A proline set within a helix, with several alanines nearby, marks the site on Darcynin 1 from Actinomycetes that this 91-residue minibinder is modelled against. None of these binders has been made or assayed; their structures and binding effects are all predictions.

The target sequence is: MRYGIVLTCTVTPRWLALSREERDAMRAAHLDPVFAAYADRVRARFFDAEAFNGRFSDFAVLETDDLGAYYFLVEALRDTPLVSEGHFVLGEVFLGVEDGFQAYQRALAEGAGSR

The starting binder is: SKIAEALREYPELQPLQVRLFLALANPNATEEEVEKAVKNLKDAIKEAEPLSDEEIDKGLEEVVDKSFKEYLEEAVKKLAMKRLKKALKEQ

Computed backbone of the complex, before any changes:
Amino acid sequence: MRYGIVLTCTVTPRWLALSREERDAMRAAHLDPVFAAYADRVRARFFDAEAFNGRFSDFAVLETDDLGAYYFLVEALRDTPLVSEGHFVLGEVFLGVEDGFQAYQRALAEGAGSR
Amino acid sequence: SKIAEALREYPELQPLQVRLFLALANPNATEEEVEKAVKNLKDAIKEAEPLSDEEIDKGLEEVVDKSFKEYLEEAVKKLAMKRLKKALKEQ
Repeated sequence: MRYGIVLTCTVTPRWLALSREERDAMRAAHLDPVFAAYADRVRARFFDAEAFNGRFSDFAVLETDDLGAYYFLVEALRDTPLVSEGHFVLGEVFLGVEDGFQAYQRALAEGAGSR
Repeated sequence: SKIAEALREYPELQPLQVRLFLALANPNATEEEVEKAVKNLKDAIKEAEPLSDEEIDKGLEEVVDKSFKEYLEEAVKKLAMKRLKKALKEQ
């Protein structure tokens, strides 16, 4: 079963006080390697969202068939200085099943036909 | 590869893989820290699969090279690969 996940997050004033160079270094040292370690299990796309709402600054769209890997990825993120030292605050998670309604309709049709 | 498959099959390897990747990408990580992260992951892989040191070393190089190419700048990847190869020789 394939899952789609939206993970929101908000950068903080501590993050915004960093220079561009400092932000780039922090991402390369602490964010990118975590996602790289999960690249074959969790596909990730990142979106800037600050201009489109006042609740969160960014979100990631994640795709996986392994929720355990997703869960460990998030735990690894929480352990980085980005999260533990308050540069990013992880927000809401929205989880769904890709084509779950169609999969249920197929299963229902097969069960009805088998009887 | 066999190492990529093992890393997917055995969830207990995931935290060790993350620690290695963080050490390789961190310019402030010492050679000792990288060597320890390599040793911890290699030891865990050997407990999970009957693989030789040569098979594990080659597989780890391939996994790091592929993953860092996708997510990190080429200069960071080249340094990480140099550090990884050195740490593997110290095992």

Each variant is compared with the parent sequence, meaning the best design so far, and all substitutions are in the binder.

What happens with methionine in place of Leu72, in a loop? The substitution is expected to enhance affinity. Leucine rests against the target's Asp32, while methionine also reaches the neighbouring Pro33. Its longer, flexible side chain probably fits the nonpolar proline ring better. Met72 joins the parent sequence.

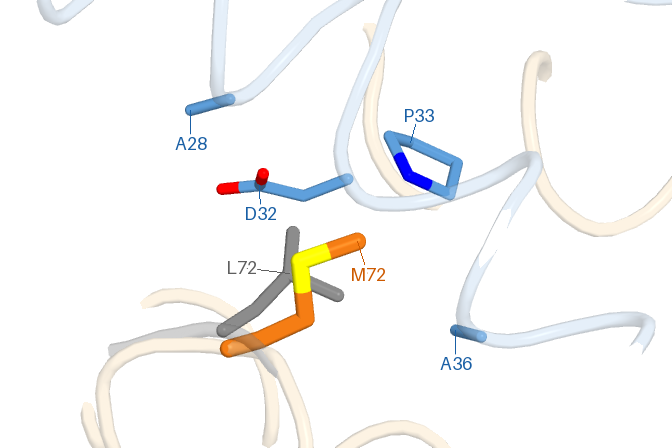
Methionine in place of Leu72 near target Asp32 and Pro33, with the old side chain gray, the new one orange and target residues blue. In every panel, a dashed line is a polar contact in that particular model; a bond that most other predictions lack is treated as absent in the text.

Does asparagine in place of Asp57, in helix 4, make a difference? Affinity is expected to stay about the same. Neither residue keeps steady contact with the target, so the lost charge seems to matter little, and Asp57 stays.

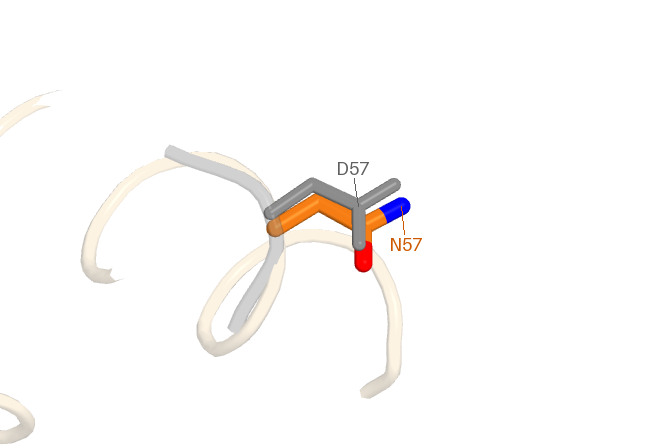
Asparagine in place of Asp57, with no target residue close enough to draw.

What about glutamine in place of Leu22, glutamate in place of Pro27 and alanine in place of Ser67? Together they are expected to leave affinity essentially unchanged. In helix 2, Gln22 still touches target Pro33 but trades packing against target His30 for a hydrogen bond to its backbone. Ala67 gives up a hydrogen bond to target Ala36, and Glu27, in a loop, finds no steady partner. The binder's Asn26 meets target Ala29, while the binder's Ala25 leaves Pro33. Gains and losses may cancel, and the variant is set aside.

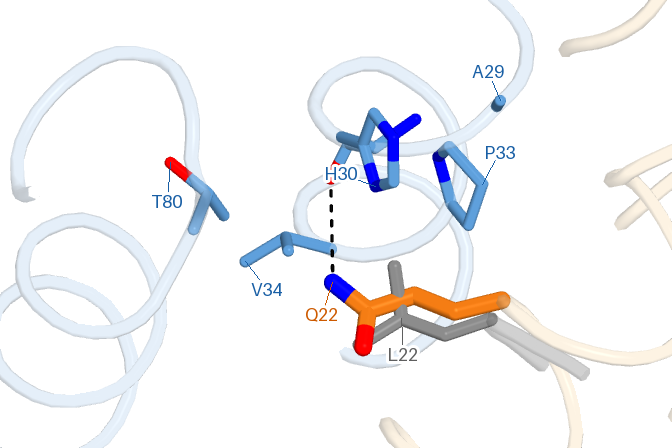
Glutamine in place of Leu22, near target Ala29, His30 and Pro33.

How does leucine in place of Phe21, in helix 2, fare? It is expected to reduce affinity greatly. Phenylalanine lies across the target's Pro33, Ala36 and Ala37, whereas leucine reaches only the alanines. These small side chains probably form a shallow surface that a broad ring covers best. Phe21 stays.

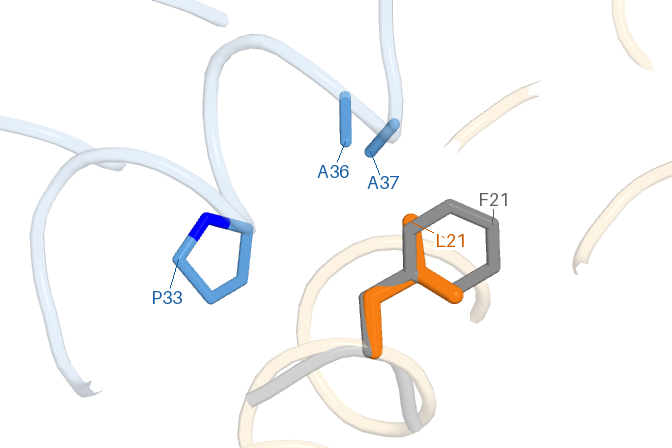
Leucine in place of Phe21, beside target Pro33, Ala36 and Ala37.

What follows from phenylalanine in place of Gln17, on the same helix? This is expected to reduce affinity sharply. Glutamine touches target Ala37 and hydrogen bonds to its backbone and to target Arg41. A phenyl ring cannot make those bonds, a plausible cause, although the variant cannot be placed reliably on the target. Gln17 is kept.

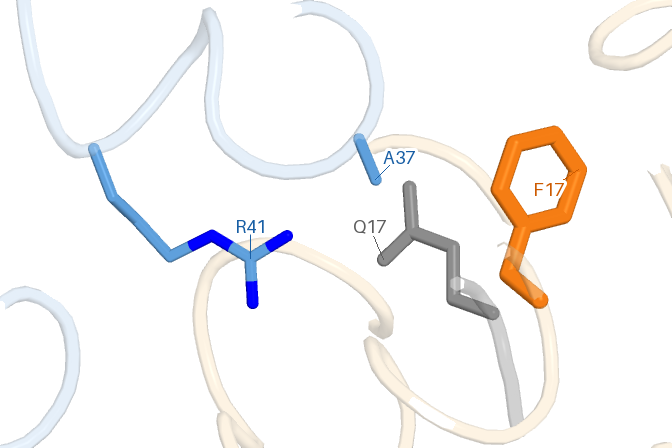
Phenylalanine in place of Gln17, laid onto the earlier design's pose near target Ala37 and Arg41.

What is the effect of histidine in place of Arg8, isoleucine in place of Gln14 and glutamate in place of Tyr71? The combination is expected to reduce affinity. In helix 1, His8 swaps packing against target Arg41 for a backbone hydrogen bond. In helix 2, Ile14 still touches target Tyr38 but loses the hydrogen bond to it, along with contact with target Phe72. In helix 4, Glu71 leaves the patch that tyrosine covers, the target's Phe35, Ala36 and Ala39. The binder's Leu7 and Gln17 also lose their hydrogen bonds. No single substitution can be blamed, and none is kept.

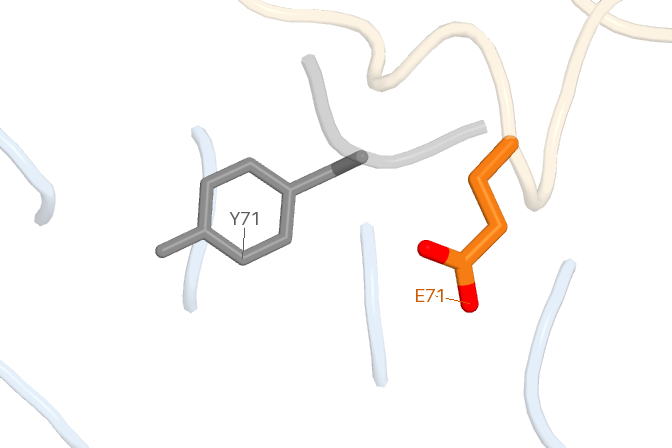
Glutamate in place of Tyr71, with the old binder laid onto the new pose and no target residue close enough to draw.

What does alanine in place of Ser67 do alone? It is expected to enhance affinity. This helix 4 position loses its hydrogen bond to the backbone of target Ala36 but stays packed against that residue. Elsewhere, the binder's Gln14 gains contact with target Arg41, and its Leu22 with target Val34. Alanine favors helices and is easier to bury than serine, which may outweigh the lost bond. Ala67 is carried forward with Met72.

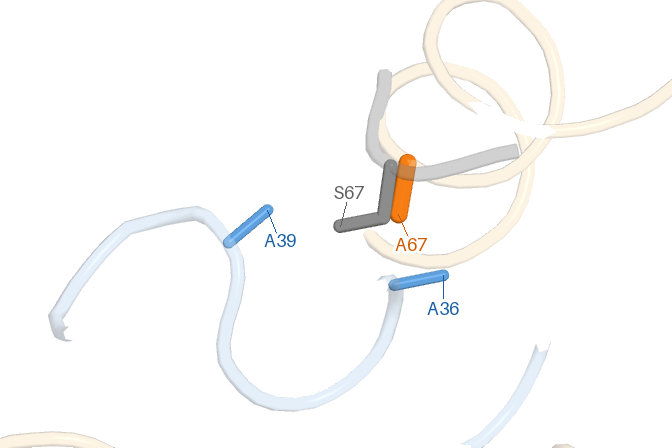
Alanine in place of Ser67, near target Ala36 and Ala39.

How does the binder respond to glutamine in place of Leu22, serine in place of Glu73 and tyrosine in place of Lys77? These are expected to reduce affinity. Gln22 again bonds to the backbone of target His30, but lacks leucine's contact with target Val34. The binder's Gln17 loses its hydrogen bonds, and its Val18 leaves target Ala76. Positions 73, in a loop, and 77, in helix 5, have no steady target contact before or after, so the source of these shifts is unclear. The parent sequence stands.

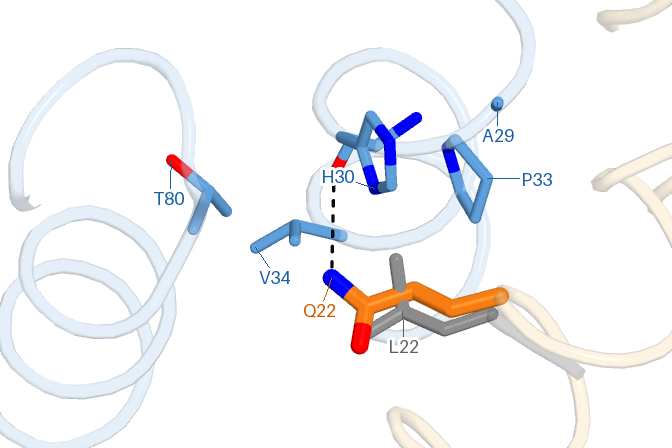
Glutamine in place of Leu22, near target His30, Pro33 and Val34.

And isoleucine in place of Leu22? A large reduction in affinity is expected. Isoleucine retains the target's Pro33 and Val34 but loses its His30, and the binder's Gln14 slips off target Arg41. The isomers are similarly hydrophobic, so shape is the likely cause: isoleucine branches closer to the backbone. It is not adopted.

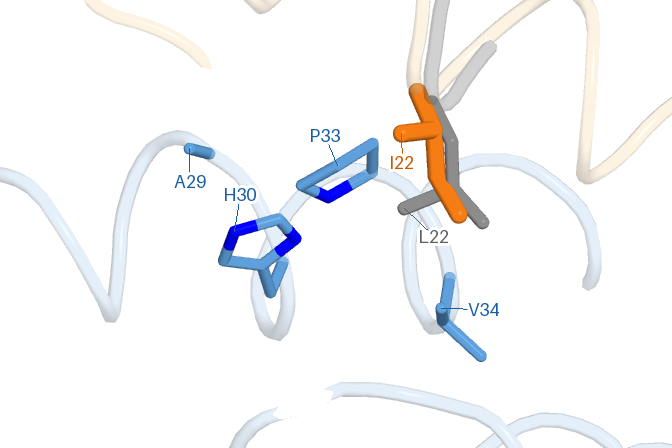
Isoleucine in place of Leu22, near target His30, Pro33 and Val34.

What comes of glycine in place of the binder's Ala25, in helix 2? The substitution is expected to reduce affinity. Alanine sits against target Pro33, whereas glycine only grazes it and the target's Ala28 and Ala29. In this parent sequence, a new contact between binder Asn26 and target Ala29 apparently does not make up for the missing methyl group. The variant is dropped.

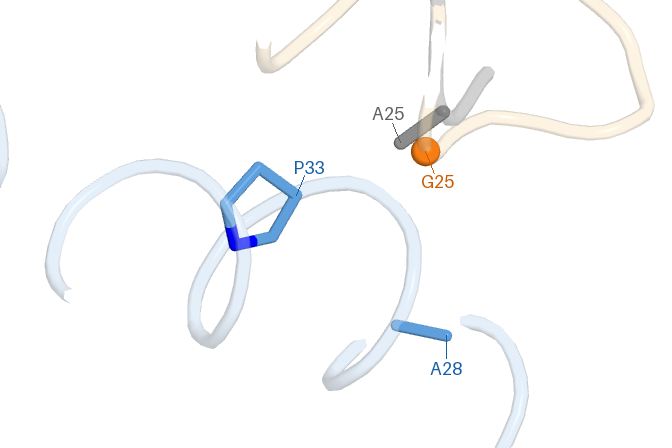
Glycine in place of the binder's Ala25, near target Ala28 and Pro33.

What if helix 2 carries phenylalanine in place of Pro15 and tyrosine in place of both Val18 and Leu22? This is expected to reduce affinity severely. In the parent sequence, Pro15 touches target Phe72, Val18 touches target Tyr38 and Ala76, and Leu22 lies by target His30, Pro33 and Val34. The variant has no dependable bound arrangement, perhaps because the added rings crowd this face. None is retained.

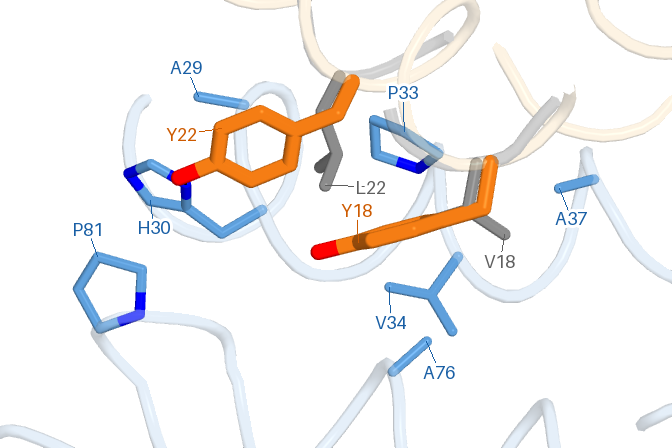
Tyrosines in place of Val18 and Leu22, near target His30, Pro33, Val34, Ala37 and Ala76.

Does phenylalanine in place of Tyr71 matter? Little change in affinity is expected. The ring still covers target Ala36 and Ala39, though it no longer reaches target Phe35, and binder Val18 loses target Ala76. The hydroxyl appears dispensable, but with nothing gained, Tyr71 stays.

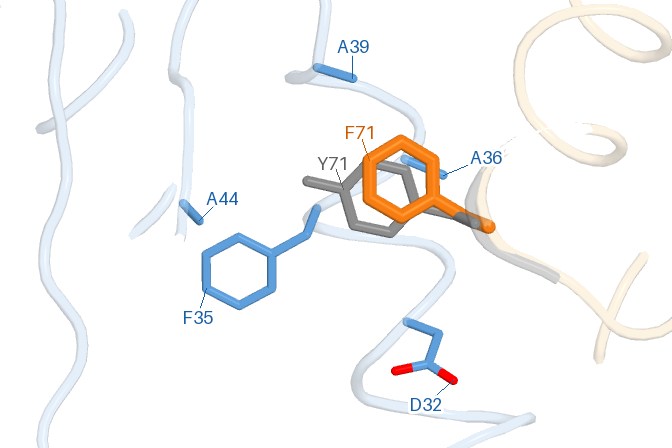
Phenylalanine in place of Tyr71, near target Phe35, Ala36 and Ala39.

What results from glutamine in place of Leu22, glycine in place of Ala25 and glutamate in place of Pro27? The set is expected to enhance affinity. Gln22 bonds to the backbone of target His30 and touches target Pro33. Gly25 skims target Ala28 and Ala29, Glu27 brushes the target's own Ala25, and binder Asn26 settles against Ala29. Less favorably, binder Pro15 leaves target Phe72, and binder Glu73 nears the similarly charged target Asp24.

This variant differs from the earlier one carrying Gln22, Glu27 and Ala67 only by Gly25. Glycine therefore seems to help in this company despite hurting alone, perhaps by letting the end of the helix adjust to its new neighbours. All three substitutions enter the parent sequence.

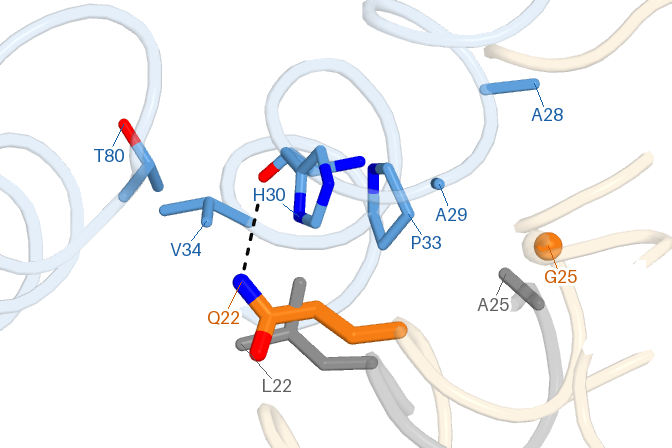
Glutamine in place of Leu22 and glycine in place of Ala25, near target Ala28, Ala29, His30 and Pro33.

How about leucine in place of both Phe21 and Phe68, with valine in place of Tyr71? The variant is expected to reduce affinity greatly. Leu21 touches the same target residues as phenylalanine here, and position 68, in helix 4, has no steady target contact either way. Val71 keeps target Ala36 but exchanges target Phe35 and Ala39 for Asp32. The binder's Leu7 and Gln14 lose their hydrogen bonds. Reduced aromatic surface may be responsible, though the effects cannot be separated. The parent sequence is unchanged.

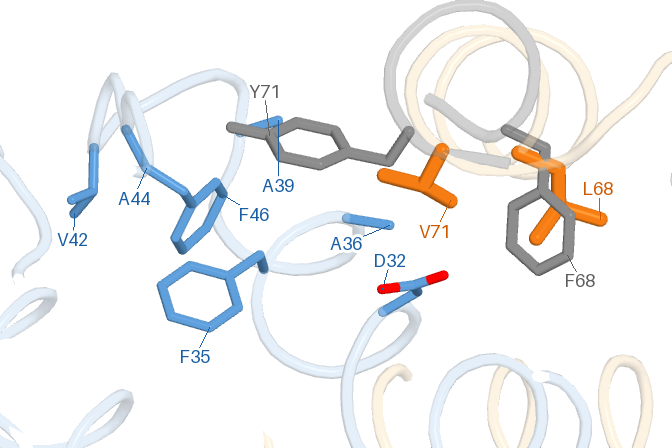
Valine in place of Tyr71 and leucine in place of Phe68, near target Asp32, Phe35, Ala36 and Ala39.

What happens with lysine in place of Ala4, valine in place of Phe21 and asparagine in place of Tyr71? They are expected to reduce affinity steeply. Ala4, in helix 1, only grazes target Asp40, while the two rings cover the surface around target Ala36. Losing the rings is the likelier cause, but there is no trustworthy model of this complex to confirm it. The variant is discarded.

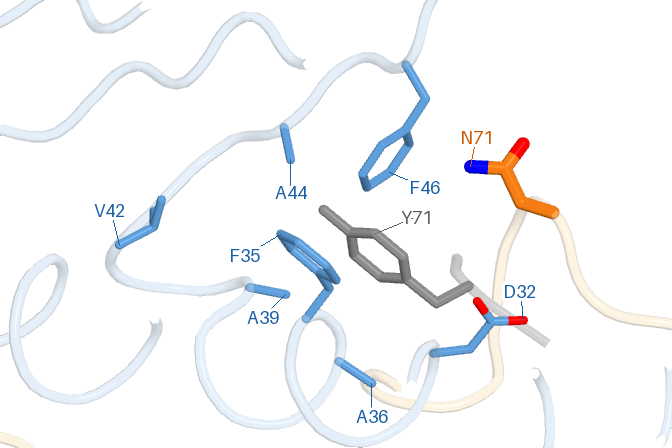
Asparagine in place of Tyr71, laid onto the earlier design's pose near target Phe35, Ala36 and Ala39.

What does serine in place of Gln22 do? It is expected to reduce affinity. Serine bonds to the backbone of target Ala29 instead of His30 and no longer touches target Pro33. It seems too short to combine hydrogen bonding with packing as glutamine does, and Gln22 remains.

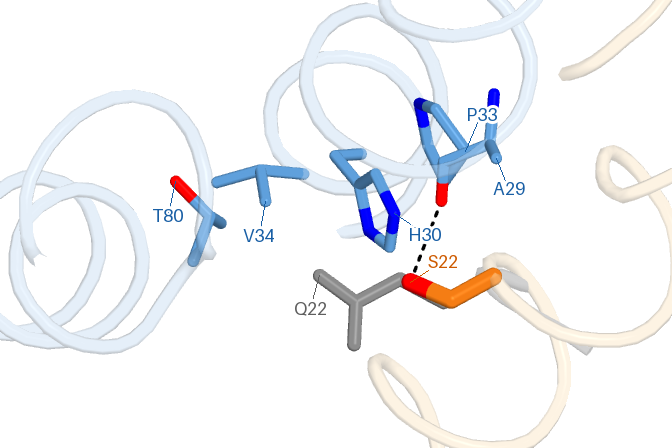
Serine in place of Gln22, near target Ala29, His30 and Pro33.

How does isoleucine in place of Ala67 fare? It is expected to reduce affinity by a wide margin. Both residues touch target Ala36, but with isoleucine the binder's Gln14 loses its bond to target Tyr38 and its contact with target Phe72, and the binder's Gln17 loses its bond to target Ala37. Binder Val18 gains packing against target Val34 and Ala37, suggesting that the extra bulk shifts the whole binder. Ala67 stays.

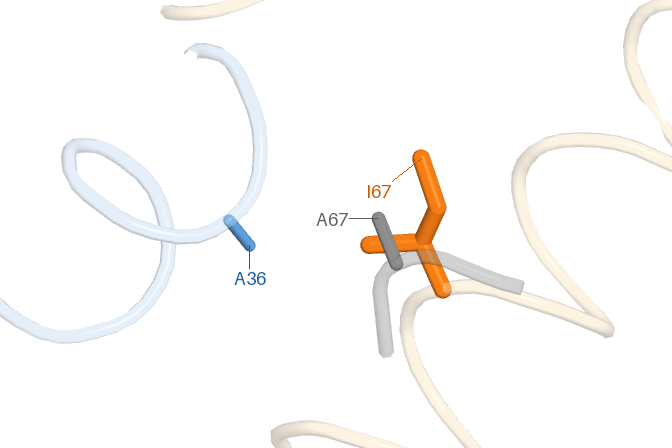
Isoleucine in place of Ala67, beside target Ala36.

What is the effect of isoleucine in place of Phe21? The substitution is expected to reduce affinity greatly. Without the ring over target Pro33, Ala36 and Ala37, no convincing binding position emerges. As with leucine, hydrophobicity alone seems insufficient, and Phe21 is kept.

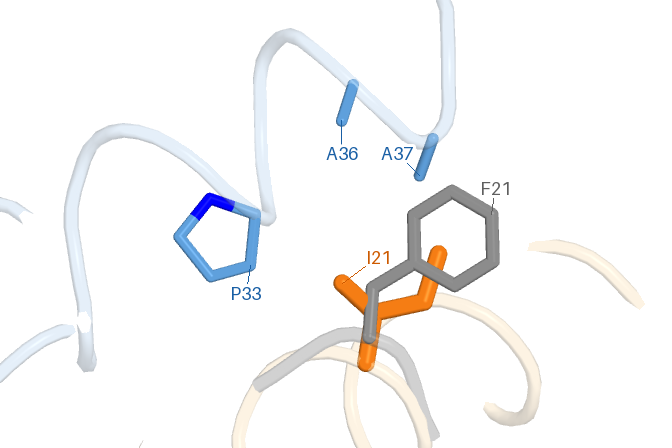
Isoleucine in place of Phe21, near target Pro33, Ala36 and Ala37.

The best design overall carries Gln22, Gly25, Glu27, Ala67 and Met72. It is predicted to bind far better than the starting binder, and its interface is modelled with confidence.

Its sequence is: SKIAEALREYPELQPLQVRLFQALGNENATEEEVEKAVKNLKDAIKEAEPLSDEEIDKGLEEVVDKAFKEYMEEAVKKLAMKRLKKALKEQ

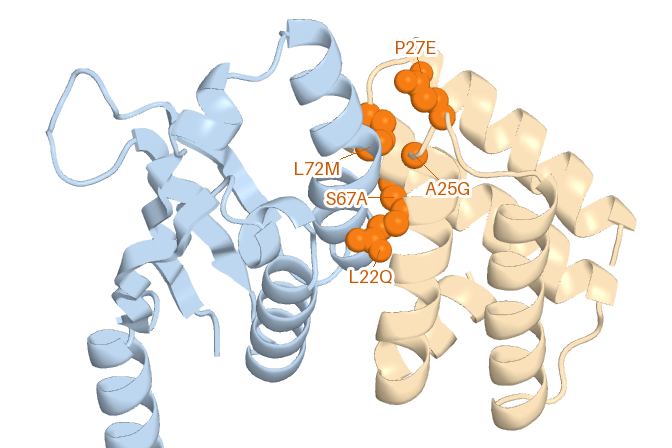
The final complex, with the target pale blue, the binder pale orange and the side chains that differ from the start as orange spheres.

Against this target, the predictions favor aromatic rings over the small residues of the site: phenylalanine at binder position 21 across target Pro33, Ala36 and Ala37, and tyrosine or phenylalanine at 71 over target Ala36 and Ala39. They prefer a small alanine at 67 and a methionine at 72 that reaches target Pro33. The favored designs also keep a polar network, with binder Gln14 bonded to target Tyr38, binder Gln17 to target Ala37 and Arg41, and, in the best design, binder Arg8 in a salt bridge with target Asp40. Glutamine at 22, bonded to the backbone of target His30, comes out ahead only alongside Gly25 and Glu27. The predictions disfavor aliphatic residues at 21, phenylalanine at 17, isoleucine or serine at 22, isoleucine at 67, glycine at 25 on its own, and aromatic rings added together at 15, 18 and 22.